# Substitutions in a minibinder against a Parvularcula CheY-like protein

The surface examined here lies on a CheY-like chemotaxis protein from Parvularcula and consists mainly of a helix, mixing nonpolar and acidic side chains, together with neighboring loops. The binder is a helical miniprotein of 68 residues. All structures and effects below are computed rather than measured, and real binding may differ.

Target sequence: MNPLAYFASNDSGFPAFGSSADEPADLTALRGKRVLLVEDEALVAMELELAIENVGAEVIGPASTLARAEEATRAERIDAAILDINLNGQDVFPVADYLVARGIPFVFQTGHGQRRDLVERYPDVPICKKPQPSSAVLQALGEVVRRRSQPS

Starting binder: PDVERLLELLEAGTREARREFDLRVLEAIRRGEVSREELERESRPIGDSDAKLREIFEVLKRKHEENQ

Co-folded model of the target and the binder:
């Protein structure tokens, strides 16, 4: 494990200003957005939080339980979300259903073997298979956020 | 890591304190003061995120004390 590479492994997003010429439009779409992060593995949540802030977005959460995630949906304005499919043995589907009903774009993170149920239940929601770099997860989220703002 | 500051952040319980706590934990890993594997092994998964952060804090505190 290389902790120095963690902060530097996001090739599209150093904290220093001035390196945005190669930043994808998908990451730019996240600037200023409030992103709900639902993840029960604390170190994964910490990594994603840093990556979200590095692209100029604000983190809501991280929420490590279904109950905390549901509280966040009631208490906060949410522009986008990243949902881990498995919250310590709880399904995230009540939160996902809430986001669909409100038209809030989001992506799933999933481990091996869960993709068919997600595709059938949420056909328009991208699924990020673990392991993936945080930058790839954010790019997928930015894509759905950008498509939402360009409905035609 | 600055154990006293980590404890202050954990007890504050605000979103900004949580964010700073997380950044300081990741910095400690980046600097080699503790490994990710060590934190994962010694901080048990718990369904409450606040309890999980406190377990991470206890690992860092013990590691700091061992290095005194």
């Amino acid at each position: 494990m290389n902790p120095l590479a963690y902060f530097a492994s996001n090739d599209s997003g150093f904290p220093a200003f001035g390196s945005s010429a190669d930043e994808p439009a998908d990451l730019t779409a996240l600037r200023g957005k409030r992103v709900l992060l639902v993840e029960d593995e604390a170190l994964v949540a910490m990594e994603l939080e840093l990556a979200i802030e590095n692209v100029g977005a604000e983190v809501i959460g991280p929420a490590s339980t279904l109950a905390r995630a549901e509280e966040a949906t009631r208490a906060e304005r949410i522009d986008a979300a990243i949902l881990d499919i498995n919250l310590n043995g709880q399904d995230v589907f009540p939160v996902a259903d809430y986001l669909v009903a409100r038209g809030i774009p989001f992506v799933f993170q999933t481990g091996h073997g869960q993709r068919r149920d997600l595709v059938e239940r949420y056909p328009d929601v991208p699924i990020c298979k673990k392991p993936q770099p945080s930058s790839a997860v954010l790019q997928a989220l930015g894509e759905v956020v950008r498509r939402r703002s360009q409905p035609s | 890591p600055d154990v006293e500051r980590l404890l202050e952040l954990l007890e504050a319980g605000t979103r900004e304190a949580r964010r700073e706590f997380d950044l300081r934990v990741l910095e400690a890993i980046r600097r080699g003061e503790v490994s990710r594997e060590e934190l994962e092994r010694e901080s048990r998964p718990i369904g409450d995120s606040d309890a999980k952060l406190r377990e991470i804090f206890e690992v860092l505190k013990r590691k700091h004390e061992e290095n005194q």

The helical part of the site comprises target A42, L43, V44, M46, E47, E49, L50, E53, N54 and R68, and the loops contribute target D40, E41, P62, S64 and T65. Substitutions always refer to the binder. Each mutant is built on, and compared with, the template, meaning the highest-ranking design up to that point. The first template is the starting binder, which the model cannot place reliably on the target.

## 1. V25F/E27K

V25F/E27K underperforms in silico and is discarded. It enlarges a nonpolar side chain and reverses a charge, both in binder helix 2. Neither mutant nor template docks convincingly, so no contact can account for the difference.

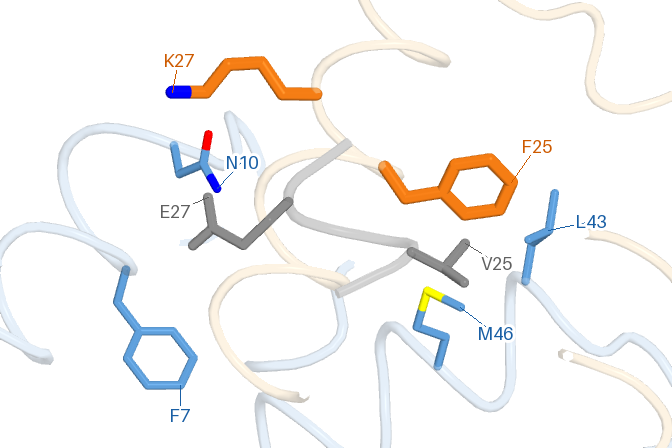
V25F/E27K near target F7, N10, L43 and M46, with old side chains in gray, new ones in orange and target residues in blue. In every panel, a dashed line is a polar contact in that particular model; the text goes by what most predictions agree on, which may be fewer bonds.

## 2. L26D/E27D

The predicted effect of L26D/E27D is negative. Placement stays uncertain, but aspartate is a poor helix former, and two in succession may unsettle helix 2.

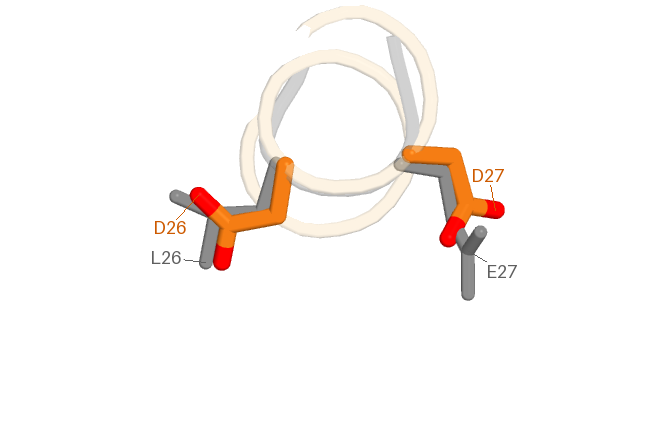
L26D/E27D, with the old binder laid onto the new pose and no target residue within drawing range.

## 3. E27L/R36H

E27L/R36H ranks lower than the template. It removes an acid from helix 2 and a long basic side chain from helix 3. With no dependable interface, their separate effects are unknown.

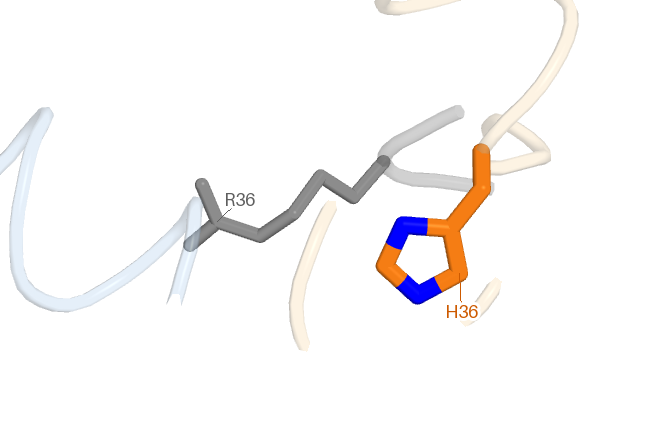
R36H, with the old binder superposed on the new pose and no target residue near enough to show.

## 4. L39Y/K52Y

L39Y/K52Y is computed to be unfavorable. Tyrosines in helices 3 and 4 add aromatic bulk, yet the binder still finds no well-defined position on the target.

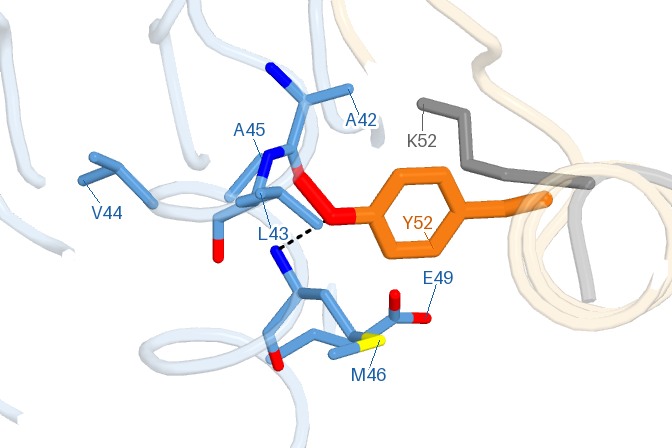
K52Y near target A42, L43, V44, A45, M46 and E49, with the old binder laid onto the new pose.

## 5. L26N

L26N underperforms in silico. This single substitution suggests that helix 2 is better served by leucine than by a short polar side chain here, although the pose is too uncertain to say why.

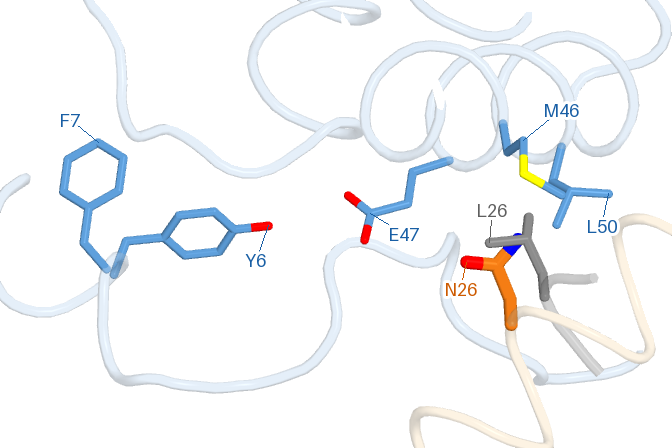
L26N with target Y6, F7, M46, E47 and L50.

## 6. R36F/I56H

For R36F/I56H, the predicted effect is negative. Helix 3 trades a charge for an aromatic ring, and helix 4 trades an aliphatic side chain for a more polar one. Docking remains unresolved.

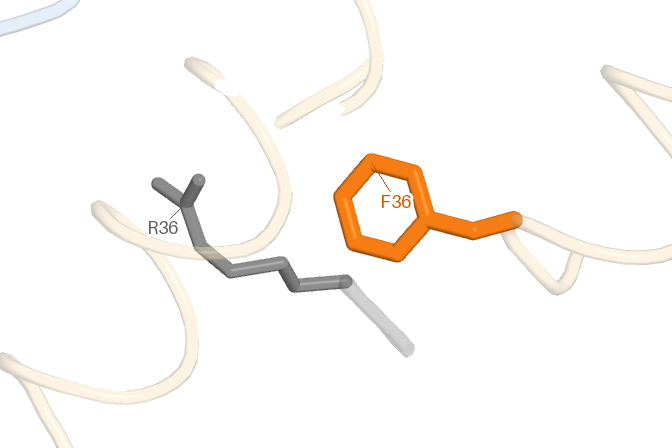
R36F, with the old binder overlaid on the new pose and no target residue close enough to draw.

## 7. R15K/K52E

R15K/K52E ranks about level with the template and is not retained. The helix 2 change is conservative, while the helix 4 change reverses a charge. Since neither design has a reliable pose, the tie says little about what an established interface would tolerate.

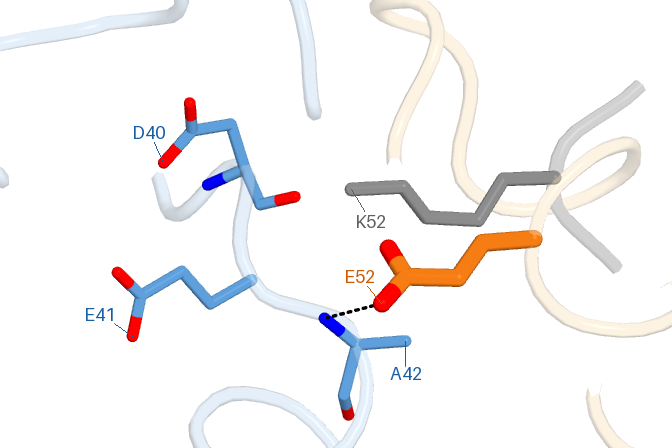
K52E with target D40, E41 and A42.

## 8. D22R/I46A

D22R/I46A outperforms the starting binder by a wide margin in silico and becomes the template. The binder now adopts a well-defined pose. Its R22, in helix 2, lies against target M46, E49 and L50 and forms a salt bridge with that glutamate. Binder A46, in a loop, just grazes target S64.

Arginine suits this patch because its aliphatic stem can cover nonpolar residues while its tip pairs with an acid that could have repelled aspartate. The smaller loop residue may also ease the approach, and this mutant cannot divide the credit.

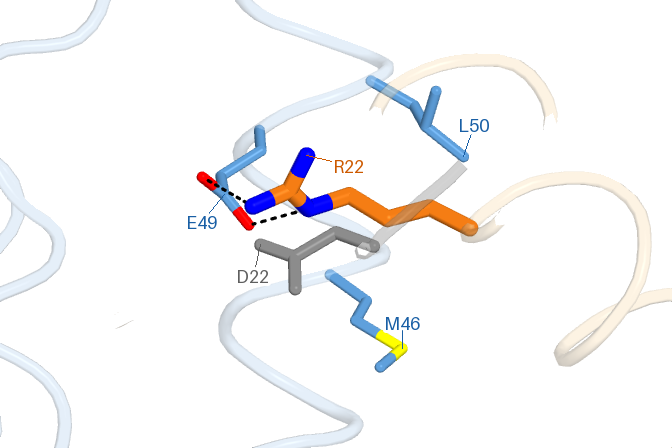
D22R with target M46, E49 and L50.

## 9. A46K

A46K ranks lower, and alanine stays. The light contact with target S64 disappears, and lysine finds no lasting partner. A long, charged side chain appears to offer nothing at this loop position, even with acidic residues elsewhere on the site.

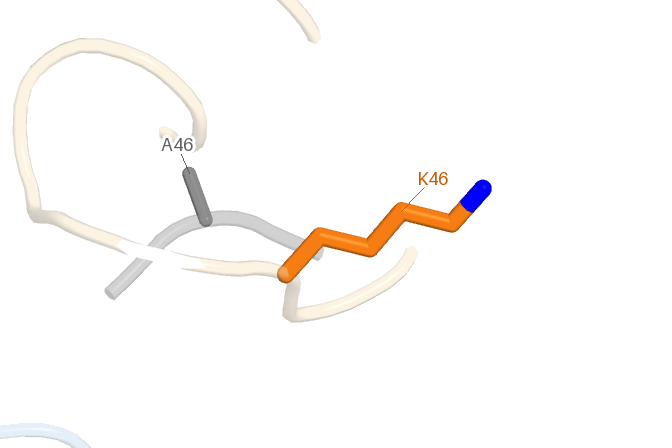
A46K, with no target residue within drawing range.

## 10. R19N

R19N is computed to be unfavorable. In the template, R19 of helix 2 rests on target L50, forms a salt bridge with target E53 and hydrogen bonds to target N54. Asparagine touches target L50 and E53 but makes neither polar interaction, presumably for lack of reach and charge. Binder R15 takes over the pairing with target E53, and binder S49 gains a hydrogen bond to target E49, but these do not make up the loss.

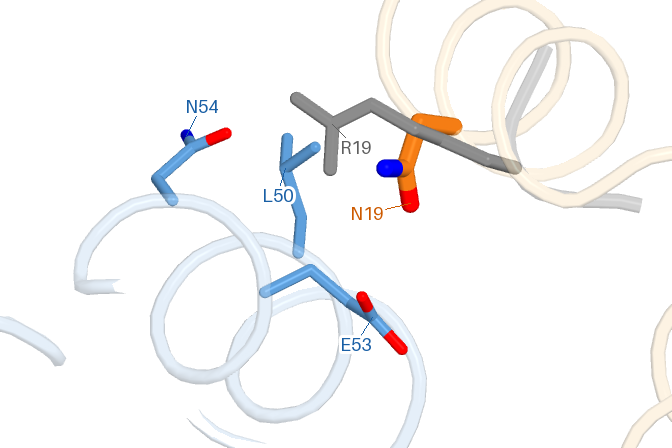
R19N with target L50, E53 and N54.

## 11. R19M/R36N

The predicted effect of R19M/R36N is strongly negative. The defined pose is lost, including the contacts of binder R19 and the packing of binder R36, in helix 3, against target L43. Methionine is long but cannot form a salt bridge, which fits the previous mutant in suggesting that position 19 needs its charged tip. The shorter side chain at position 36 may contribute as well.

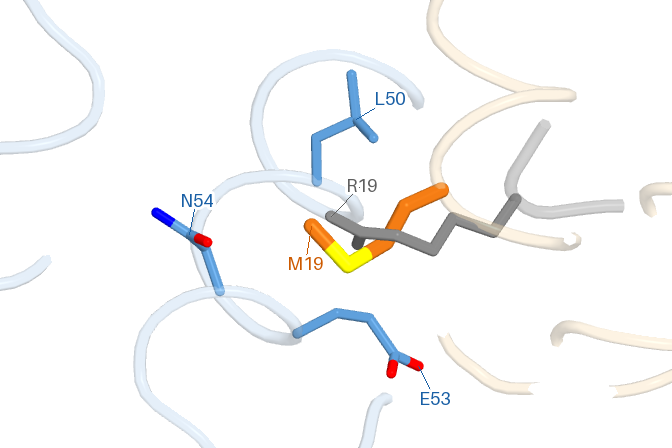
R19M with target L50, E53 and N54.

## 12. I56L

I56L underperforms in silico. In helix 4, isoleucine contacts target M46, whereas leucine reaches both target L43 and M46. The broader contact does not explain the decline; the altered branching may fit less well within the binder itself.

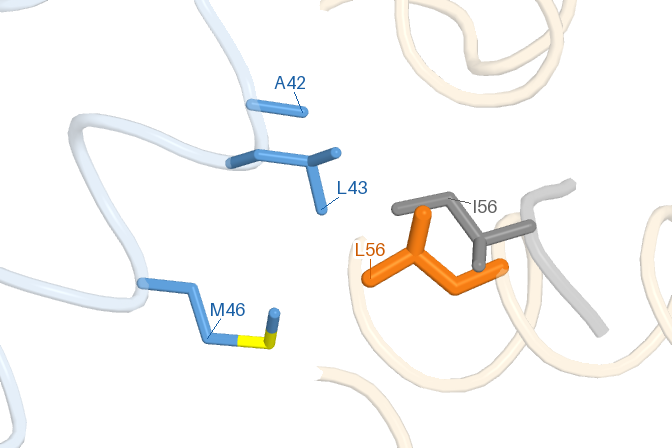
I56L with target A42, L43 and M46.

## 13. L23I

L23I ranks higher and is carried forward. Both isomers sit against target L50 from helix 2, so the contacts give no clear reason. Isoleucine may simply match this nonpolar spot more closely in shape.

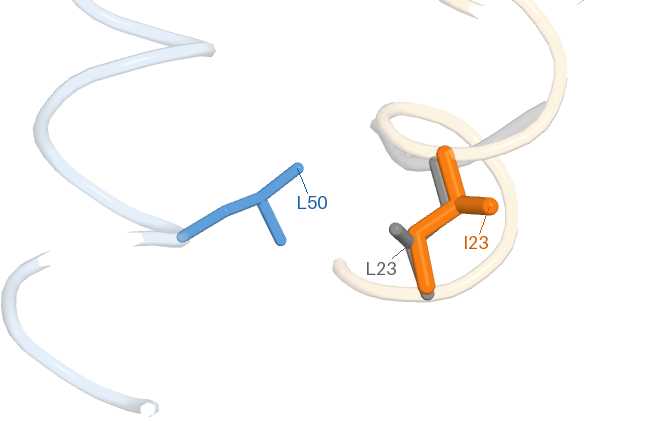
L23I with target L50.

## 14. L26N

On the current template, L26N is computed to be highly unfavorable. Binder L26 lies against target E47, and with asparagine the model can no longer place the binder with confidence. Together with mutants 2 and 5, this suggests that short polar residues cannot supply the packing or helix stability of leucine, even beside a charged target residue.

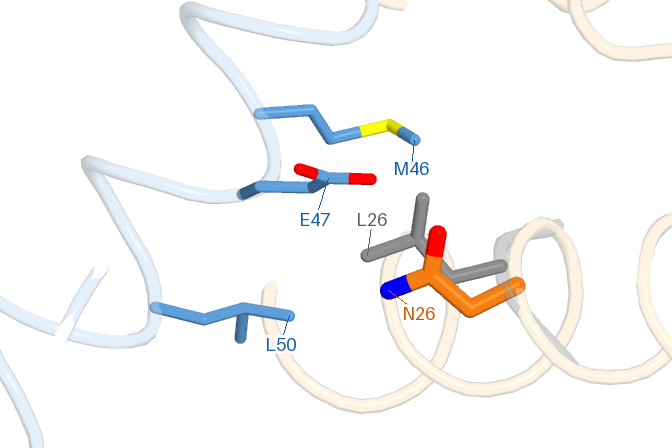
L26N with target M46, E47 and L50.

## 15. I29V/S49A

The predicted effect of I29V/S49A is positive, and both substitutions enter the template. In helix 2, valine keeps only a glancing contact with target L43, which isoleucine packed against. In helix 4, alanine preserves the contact of serine with target P62, and binder E40 newly meets target E41. A methyl group plausibly suits both the proline ring and the binder helix better than a hydroxyl-bearing side chain, but neither substitution is tested alone.

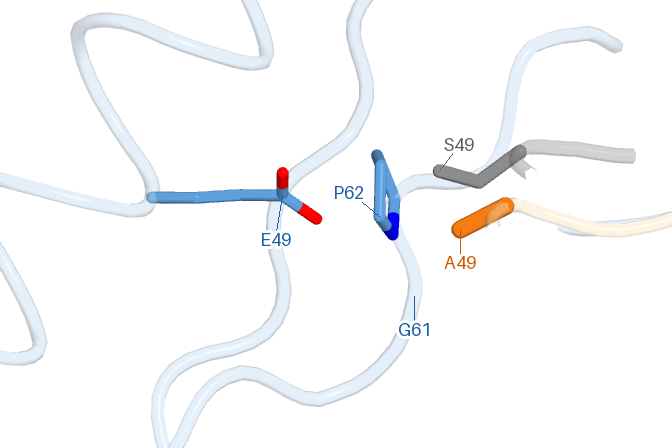
S49A with target E49, G61 and P62.

## 16. L7R/R24M/E55A

L7R/R24M/E55A outperforms the template in silico and replaces it. These positions, in helices 1, 2 and 4, make no persistent target contact before or after. New interactions appear elsewhere: the backbone of binder G47 hydrogen bonds to target S64, binder D48 forms a salt bridge with target R68, and binder K52 hydrogen bonds to the backbone of target D40. The benefit is probably indirect, perhaps through better seating of the loop and helix 4, and cannot be assigned to one substitution.

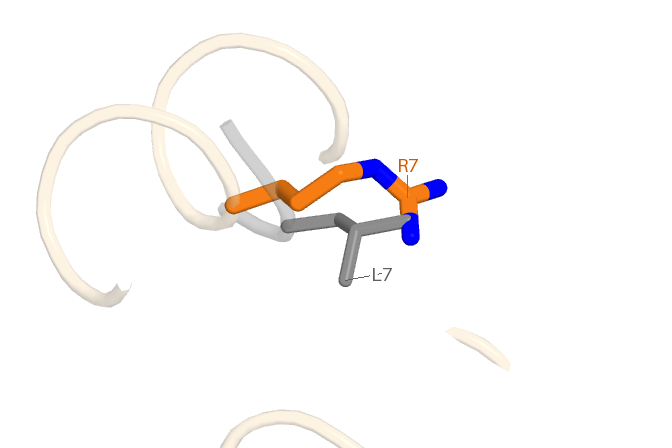
L7R, with no target residue near enough to show.

## 17. A46D

A46D ranks far lower. Aspartate brushes target S64, T65 and R68, where alanine grazed only the serine. Binder P45 gains a backbone hydrogen bond to target S64, but binder D48 loses its salt bridge with target R68. The added acid seems to disturb that pairing without replacing it. Since lysine is also unfavorable here, a small neutral residue appears to suit the loop best.

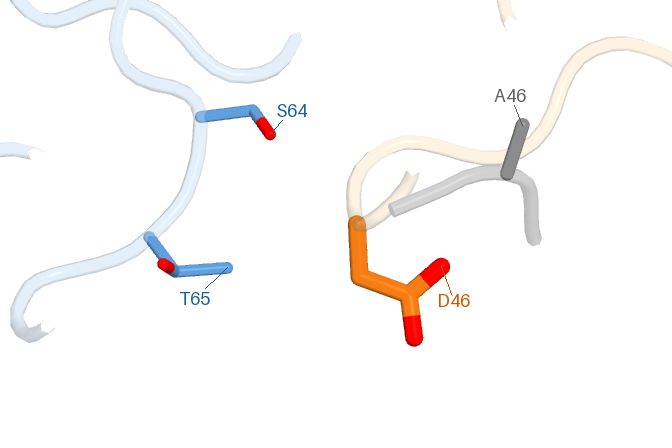
A46D with target S64 and T65, the old binder laid onto the new pose.

## 18. I23K/K52Y

I23K/K52Y underperforms markedly in silico and is discarded. Lysine at position 23 still meets target L50, but brings a charge to a nonpolar contact. Tyrosine at position 52 keeps target A42 and S64, adds target A45 and P62, and shifts the hydrogen bond from the backbone of target D40 to that of target E39.

The wider interface rearranges. Binder E40 bonds to the backbone of target V44, binder R44 pairs with target D40, and binder L53 reaches target M46. Meanwhile binder L26 loses target L43, binder D48 loses target R68, and binder A49 loses target P62. The bulky ring may displace the binder from a better fit, though either substitution could be responsible.

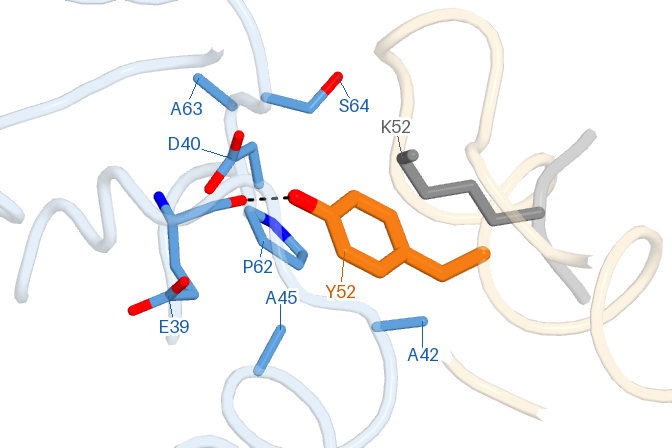
K52Y with target E39, D40, A42, A45, P62, A63 and S64.

## Final design and preferences of the site

The best design overall is mutant 16, which carries L7R/D22R/L23I/R24M/I29V/I46A/S49A/E55A. It ranks far above the starting binder, and its interface is predicted with confidence.

Final binder: PDVERLRELLEAGTREARREFRIMVLEAVRRGEVSREELERESRPAGDADAKLRAIFEVLKRKHEENQ

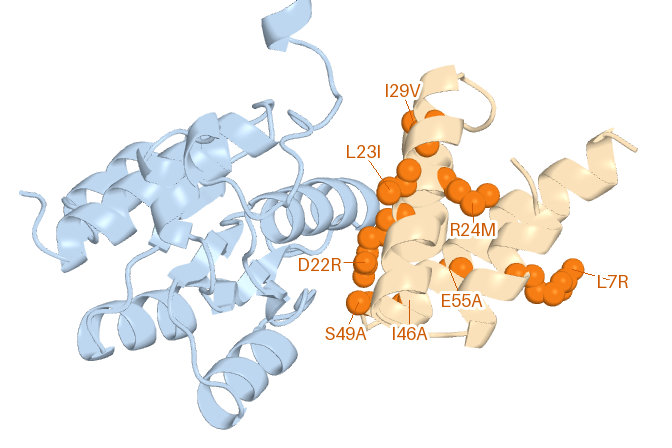
The final complex, with the target in pale blue, the binder in pale orange and side chains that differ from the start as orange spheres.

The predictions favor nonpolar cover over target L43, M46 and L50, bordered by long basic side chains that reach the adjacent acids. In binder helix 2, I23 covers target L50, V25 covers target M46, and L26 spans target L43, M46 and E47. Binder R19 pairs with target E53 and bonds to target N54, while binder R22 pairs with target E49. In helix 3, binder R36 and L39 meet target L43, and that arginine also pairs with target E47. Binder E40 hydrogen bonds to the backbone of target A42 and L43, despite lying near the like charge of target E41.

At the loop edge of the site, the favored arrangement has small binder residues: A46, G47 bonding to target S64, and A49 against target P62. Binder D48 supplies the acid for target R68, and binder K52 reaches the backbone of target D40.

The predictions disfavor short polar residues at binder position 26, loss of arginine at 19, either charge at 46 and leucine at 56. Replacing binder R36, or introducing lysine at 23 or tyrosine at 52, also ranks lower, though only paired substitutions support this. Extra contacts are not in themselves computed to help, particularly when they cost established salt bridges or nonpolar packing.